# Mutating a nanobody against a DUF1844 protein

The target is a DUF1844 domain-containing protein from Myxococcia.

Target sequence: MKTEDKTNSNDSFPADEIPGINFSAFIFSLSHTANMQLEEAQNGGESGKAQLILAKQTIEILEMLKEKTQGNLERDEEKMLASLLFDLRMRFVEAKKKCI

Starting nanobody, numbered sequentially along the chain: QVQLVESGGGLVQAGGSLRLSCAASGYTSSISAMGWFRQAPGKEREGVAAMSLSDGSTLYADSVKGRFTISRDKGKNTVYLQMDSLKPEDTATYYCAAQIRISRGLYDWHWGQGTQVTVSS

Co-folded model of the target and the binder:
């Protein structure tokens, strides 16, 4: 038995078919942004200093997230956040040497 | 594939010292840093010390600064963690880790199997 198709089956994009963001994907995205900024900062100059400042702000966001989520992360999330922060702090030390 | 082999863990009395070592082998050309993380039962994993293999820069957790020293063999992908003035609070599984540069701006850590350090009072 065919039913008459109505209207708007084509005008909605099913949201459940789009991969959702989760905490790990979010912090990974932030860390990638900071790492790109830190790599650009290694070129030095006023442009490098500006990138270093932006990267520091992103690192501070991740540090705030670590504090606000203390005790509430899944094991894999906790490991990832700790790794990303330590990595970014190391990259920051390297980049800062080139800018200052 | 990067392979990390840790050694040097064990039992030591408070105030004592241990030296951990970690050798990286396999596909090592993309390793940009090596270091150590630790995790005690019921606690979050924390970074302990790391060294850039490109310029020798080091980073230490505040809790170990002045007591632990990371170093490397020249020309090798081997790092050492000299742990002095050990405290019971340093009791943990210590993991060697290698930071891999996957592409521009994209880094990941590879982990060793861990070695136990137990500091008795």
């Amino acid at each position: 038995m065919k039913t008459e198709d109505k209207t708007n089956s084509n005008d909605s994009f099913p949201a459940d078919e789009i991969p959702g963001i989760n905490f790990s994907a979010f912090i990974f995205s932030l860390s990638h942004t900071a790492n790109m900024q830190l790599e650009e900062a290694q070129n030095g100059g006023e442009s490098g200093k500006a990138q270093l400042i932006l990267a520091k702000q992103t690192i501070e966001i991740l540090e705030m997230l670590k504090e606000k989520t203390q005790g509430n992360l899944e094991r894999d999330e906790e490991k990832m956040l700790a790794s990303l922060l330590f990595d970014l702090r190391m990259r920051f030390v390297e980049a800062k040497k080139k800018c200052i | 594939q990067v392979q990390l082999v840790e050694s040097g863990g064990g039992l030591v009395q408070a105030g004592g010292s241990l030296r951990l070592s970690c050798a990286a082998s396999g596909y090592t050309s993309s390793i940009s840093a090596m270091g150590w993380f630790r995790q005690a039962p019921g606690k979050e994993r924390e970074g302990v010390a790391a060294m850039s293999l490109s310029d020798g820069s080091t980073l230490y957790a505040d809790s170990v600064k002045g007591r632990f020293t990371i170093s490397r063999d020249k020309g090798k992908n081997t790092v050492y963690l000299q742990m002095d003035s050990l405290k019971p609070e340093d009791t943990a599984t210590y993991y060697c880790a290698a930071q891999i540069r996957i592409s521009r701006g994209l880094y990941d850590w590879h982990w060793g199997q861990g070695t136990q350090v137990t500091v008795s009072s």

All structures and outcomes here are computed predictions, and none has been tested by experiment.

## CDR3 and the target's Phe28 to Glu39 stretch

Y107Q, in the nanobody's CDR3, is a predicted loss for binding. Tyr107 rests against target Asn35 and hydrogen bonds to Glu39, whereas the glutamine variant has no reliable pose. Glutamine can also form hydrogen bonds, so the ring's reach or packing surface may be what is missing.

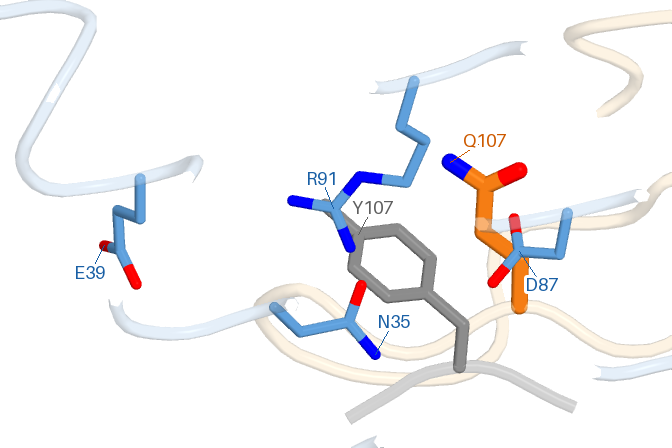
Y107Q near target Asn35, Glu39, Asp87 and Arg91, with the old side chain gray, the new one orange and target residues blue. Only one of the repeated predictions is pictured each time, with dashes for its possible hydrogen bonds; the discussion ignores those that don't recur across predictions.

It would seem that L106G, next door, leaves predicted affinity lower. Leu106 lies against target Phe28 and His32, and with glycine the binder cannot be placed with confidence. Removing a hydrophobic side chain while loosening the backbone is a plausible cause.

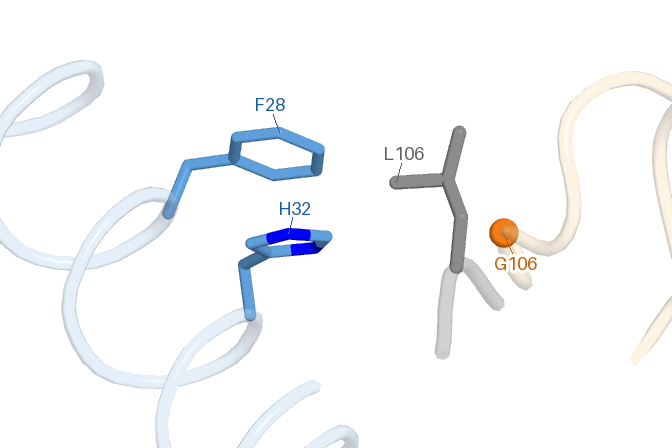
L106G beside target Phe28 and His32.

## CDR2 near target Glu94 and Lys97

For variant S57F, in CDR2, modelled affinity is lower than in the parent, which is still the starting design. Ser57 hydrogen bonds to target Lys97. Phenylalanine cannot, and it may be too bulky here, though its pose is too uncertain to confirm that.

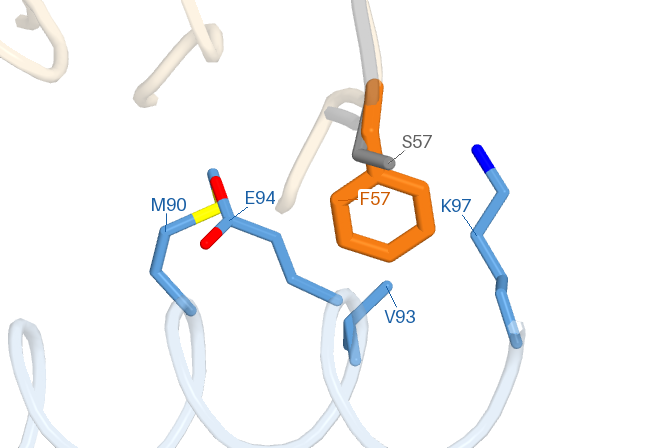
S57F laid onto the parent's pose, with target Met90, Val93, Glu94 and Lys97.

S54G, in the same loop, is predicted to be about binding-neutral and is not kept. Ser54 only grazes target Glu94, so there may be little to lose. The variant's pose is unreliable, so contacts cannot take the explanation further.

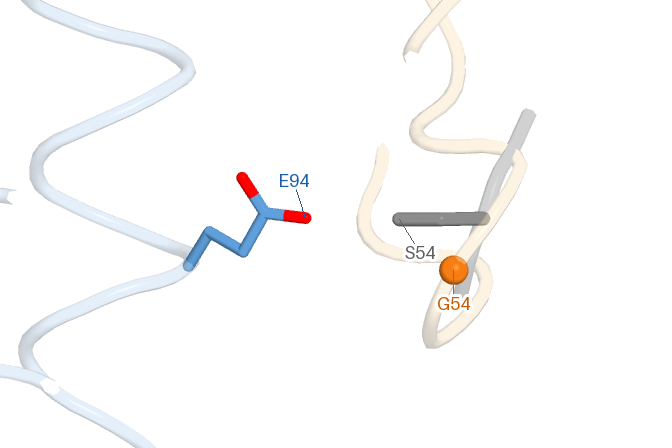
S54G near target Glu94.

## The surface around target Asp87

Q99R, in CDR3, appears to leave predicted affinity higher, and this variant becomes the parent. Gln99 hydrogen bonds to target Asp87 and Arg91. Arg99 instead forms salt bridges with Asp87 and Glu94 while lying against Arg91, so a positive charge seems to suit this patch despite the target's own arginine.

Other contacts shift too. Binder Arg104 gains a salt bridge to target Glu39, and binder Tyr107 and Trp109 gain hydrogen bonds to target Arg91 and Asp87 respectively. Binder Leu106 loses contact with target His32.

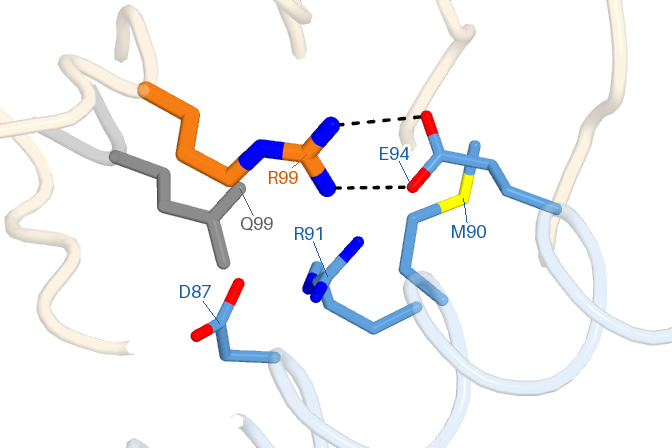
Q99R among target Asp87, Met90, Arg91 and Glu94.

Variant A50W, in CDR2, has higher computed affinity than the parent and is carried forward alongside Q99R. Ala50 reaches only target Phe86, whereas Trp50 spreads across Phe86, Asp87 and Met90 and hydrogen bonds to Asp87. An indole offers both a broad nonpolar face and an NH donor, which probably suits this mixed surface.

Binder Phe37, Arg45 and Ser52 pick up packing against target Ser83, Lys79 and Met90 respectively. In exchange, target Glu94 loses its packing with Ser52 and its salt bridge with Arg99, and binder Trp109 gives up its hydrogen bond to Asp87.

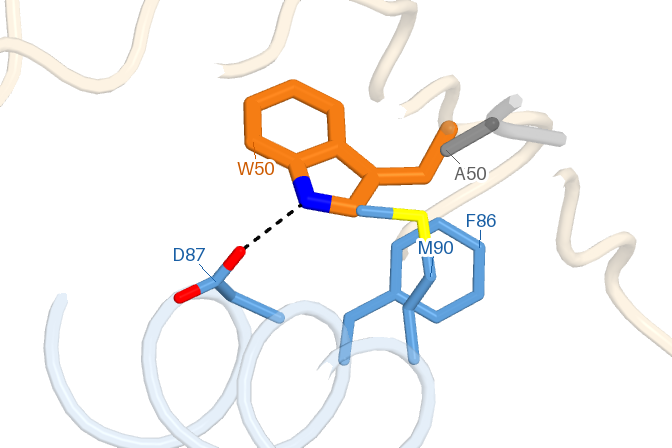
A50W against target Phe86, Asp87 and Met90.

## CDR2 at target Met90, CDR3 at target Glu39

S52A, in CDR2, is a loss for modelled binding. Ser52 touches target Met90 and hydrogen bonds to Glu94, and alanine keeps only the Met90 contact. Since the mutation removes just a hydroxyl, that group looks useful in this parent.

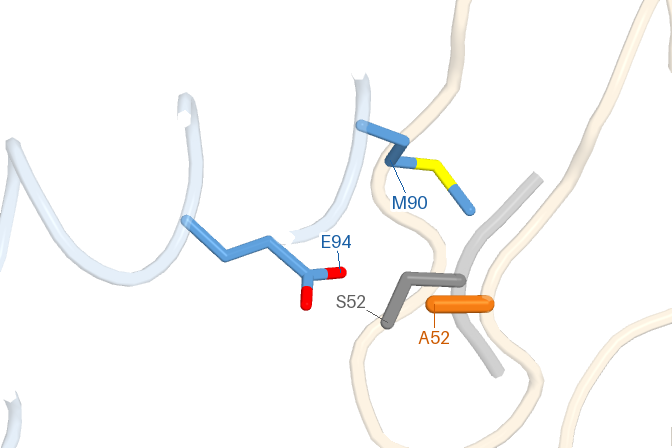
S52A beside target Met90 and Glu94.

It would seem that R104I, in CDR3, lowers the expected affinity. Arg104 lies along target Met36 and forms salt bridges with Glu39 and Glu40, while Ile104 merely touches Glu39. Binder Arg101, Gly105 and Tyr107 also lose their polar links to Glu39, suggesting that the arginine helps hold the whole loop against this acidic patch.

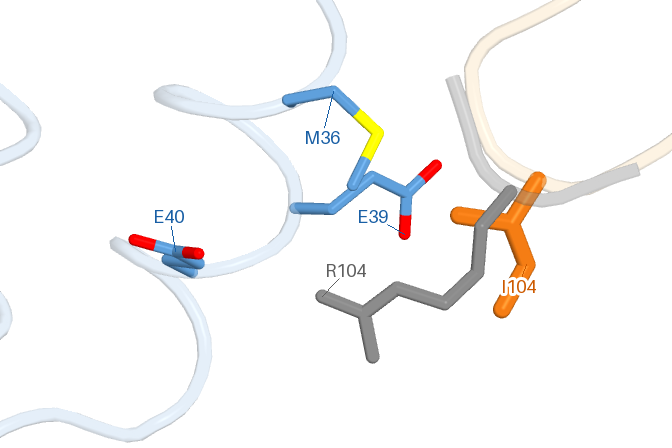
R104I with target Met36, Glu39 and Glu40.

Back in CDR2, variant S52R has far lower predicted affinity than the parent. Serine's contacts with target Met90 and Glu94 give way to a complex with no dependable pose. Arginine could in principle pair with Glu94, but there is probably too little room for it.

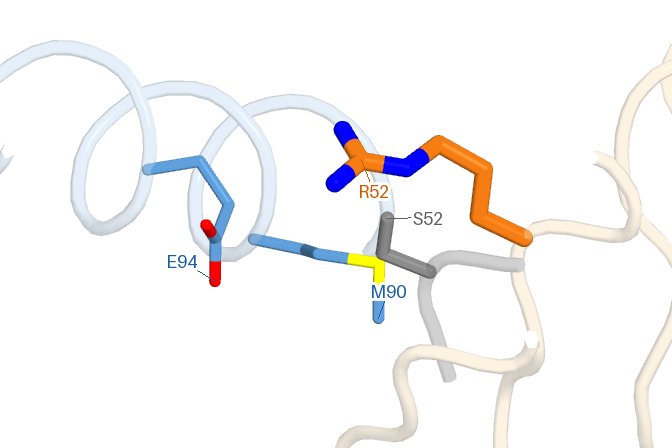
S52R near target Met90 and Glu94.

W50K, also in CDR2, is a large predicted loss for binding. It removes the ring that covers target Phe86, Asp87 and Met90 and donates a hydrogen bond to Asp87, and no trustworthy pose emerges. With alanine and lysine both trailing tryptophan, the site seems to need broad packing that a complementary charge cannot replace.

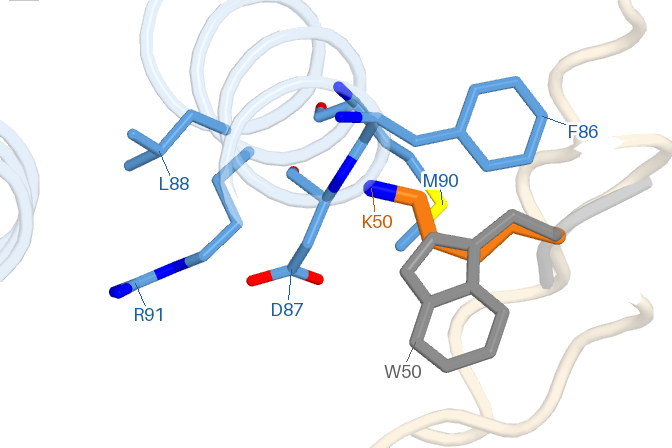
W50K laid onto the parent's pose, with target Phe86, Asp87, Leu88, Met90 and Arg91.

S57K, further along CDR2, appears to leave computed affinity lower. In this parent Ser57 only brushes target Met90, Glu94 and Lys97, and Lys57 stays just as loosely near Met90 and Glu94, without a salt bridge. The contacts explain little, though together with S57F the result hints that large side chains fit poorly.

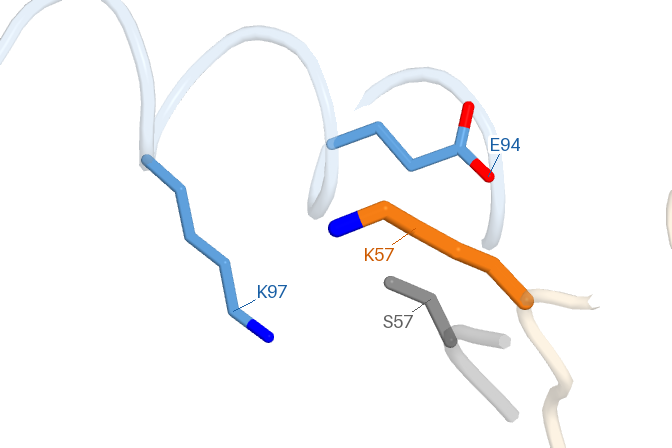
S57K near target Glu94 and Lys97.

For variant S52V, modelled affinity falls far below the parent's. Like alanine, valine keeps the contact with target Met90 and loses the hydrogen bond to Glu94, so the contacts do not account for the larger penalty. Its branched shape may crowd the site. All three substitutions are consistent with a preference for a small polar residue.

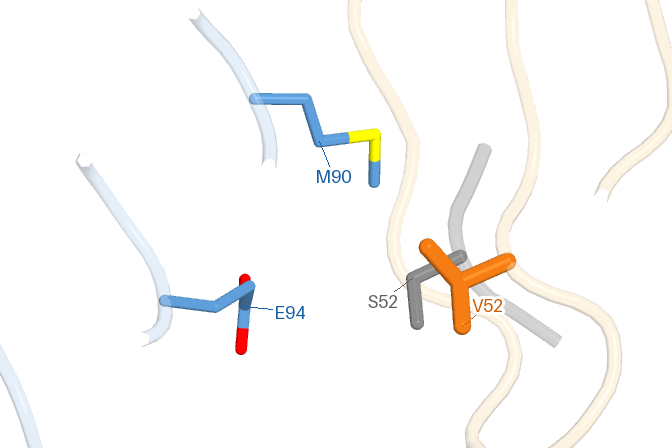
S52V beside target Met90 and Glu94.

L59T, at the end of CDR2, is a large loss for predicted binding. Leu59 nestles against target Phe86, Arg89 and Met90. Threonine retains Phe86 and Met90 but no longer reaches Arg89, and binder Ser52 comes away from Met90. A shorter, more polar side chain presumably covers this largely nonpolar patch less well.

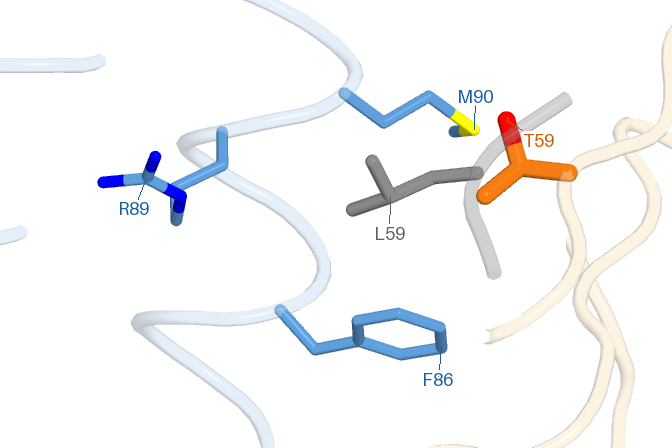
L59T against target Phe86, Arg89 and Met90.

It would seem that G105I, in CDR3, leaves modelled affinity lower. The Gly105 backbone hydrogen bonds to target His32, Asn35 and Glu39, whereas isoleucine simply leans on His32. Binder Arg101 loses its salt bridge to Glu39, and binder Arg104 and Ser52 lose contact with target Met36 and Met90 respectively. The added bulk likely keeps the loop's backbone from approaching closely.

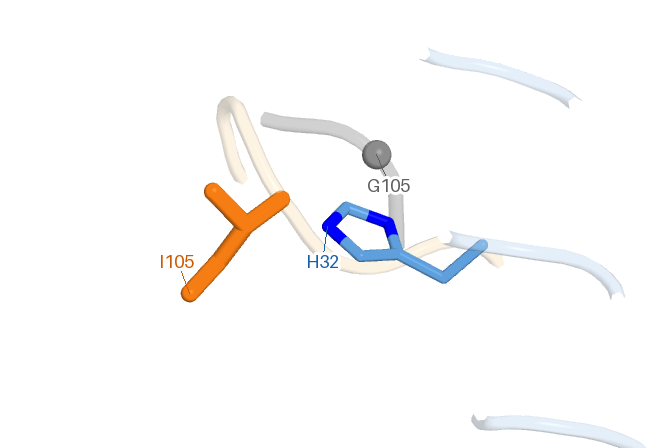
G105I beside target His32, with the parent laid onto the variant's pose.

Variant R104H, one residue earlier, comes out below the parent in predicted affinity. Histidine keeps the contact with target Met36 and both touches and hydrogen bonds to Glu39, but the salt bridges to Glu39 and Glu40 are gone. Histidine is shorter and mostly uncharged at neutral pH, so this result, like R104I, points to a need for charge and reach.

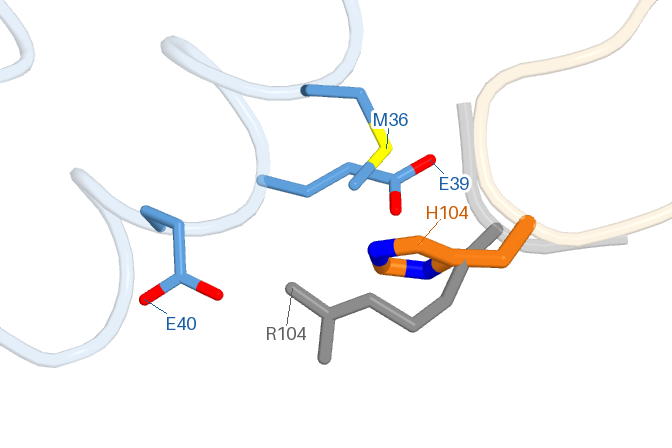
R104H with target Met36, Glu39 and Glu40.

## Charged residues from target Asp87 to Lys98

D55E, in CDR2, is a large predicted gain for binding, and it joins Q99R and A50W in the parent. Asp55 sits close to the like charge of target Glu94. Glu55 rests against Glu94 and forms a salt bridge with target Lys98. The charge is unchanged, so the likely benefit is the extra methylene, which lets the carboxylate reach a positive partner.

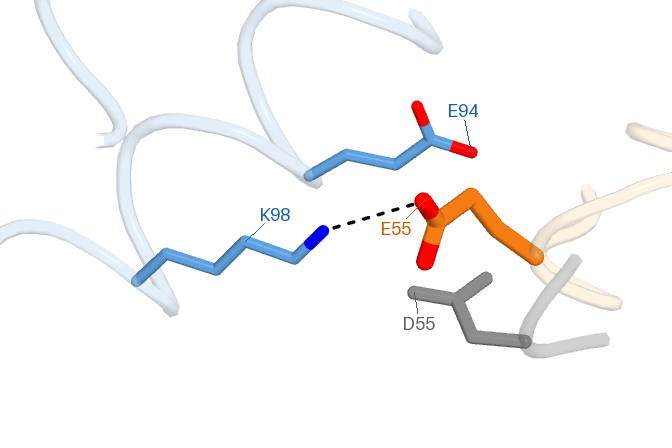
D55E with target Glu94 and Lys98.

R99D, in CDR3, appears to leave expected affinity far lower. Arg99 lies against target Asp87 and forms a salt bridge with it, despite target Arg91 nearby. The aspartate variant cannot be placed reliably. With arginine ahead of both glutamine and aspartate, complementing Asp87 seems to matter more than complementing Arg91.

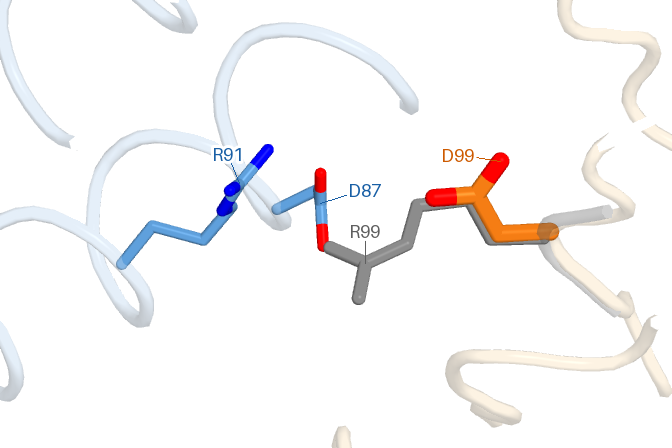
R99D laid onto the parent's pose, with target Asp87 and Arg91.

## The middle of CDR3

For variant G105S, computed affinity is similar to the parent's, and glycine stays. Ser105 keeps the backbone hydrogen bond to target His32 and trades those to Asn35 and Glu39 for packing on Asn35 and Met36, while binder Arg104 loses its Met36 contact. These changes may roughly cancel, with serine small enough to fit where isoleucine is not.

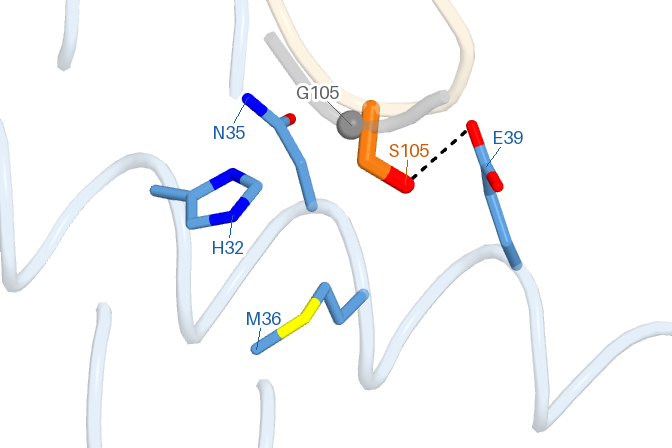
G105S among target His32, Asn35, Met36 and Glu39.

S103G is binding-neutral in the prediction and is not kept. Neither serine nor glycine makes a lasting contact with the target from this CDR3 position, which fits the lack of effect.

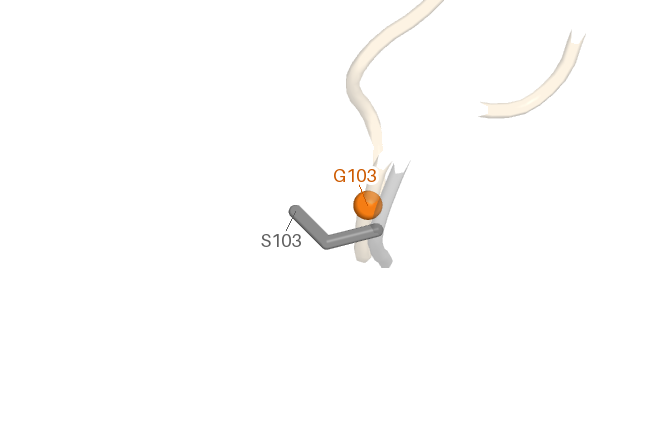
S103G, with no target residue close enough to be drawn.

## The interface as a whole

The best design is A50W/D55E/Q99R. It is predicted to bind far better than the starting nanobody, and its interface is modelled with confidence.

Final sequence: QVQLVESGGGLVQAGGSLRLSCAASGYTSSISAMGWFRQAPGKEREGVAWMSLSEGSTLYADSVKGRFTISRDKGKNTVYLQMDSLKPEDTATYYCAARIRISRGLYDWHWGQGTQVTVSS

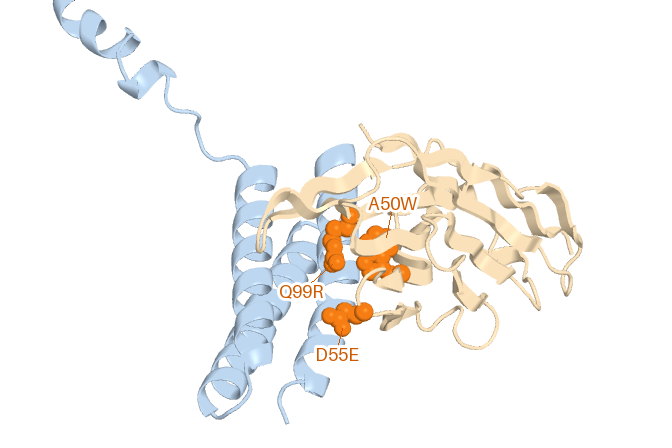
The final complex, with the target pale blue, the binder pale orange and the A50W/D55E/Q99R side chains as orange spheres.

On the target's Phe86 and Met90, the predictions favor broad hydrophobic cover: a tryptophan at binder position 50, which also hydrogen bonds to target Asp87, and a leucine at 59. Binder Phe37, Glu44, Arg45, Trp109 and Trp111 extend the interface over the target's Glu78 to Asp87 stretch, but no variant tests them.

Around that patch, they favor long charged side chains that reach an opposite charge: glutamate at 55 for target Lys98, arginine at 99 for target Asp87, and arginine at 104 for target Glu39 and Glu40. CDR3 also does best with Leu106 against target Phe28 and Tyr107 against target Asn35 and Arg91.

Between the large side chains, the predictions favor small ones: glycine or serine at 105, and serine at 52 and 57. Both of those CDR2 serines touch target Met90 in the final design, where the hydrogen bond to Glu94 comes from Ser57 rather than Ser52. Binder positions 54 and 103 accept glycine without benefit.

The changes the predictions argue against are adding bulk at 52, 57 or 105, removing the hydroxyl at 52, giving up packing surface at 50, 59, 106 or 107, and losing the positive charge at 99 or 104.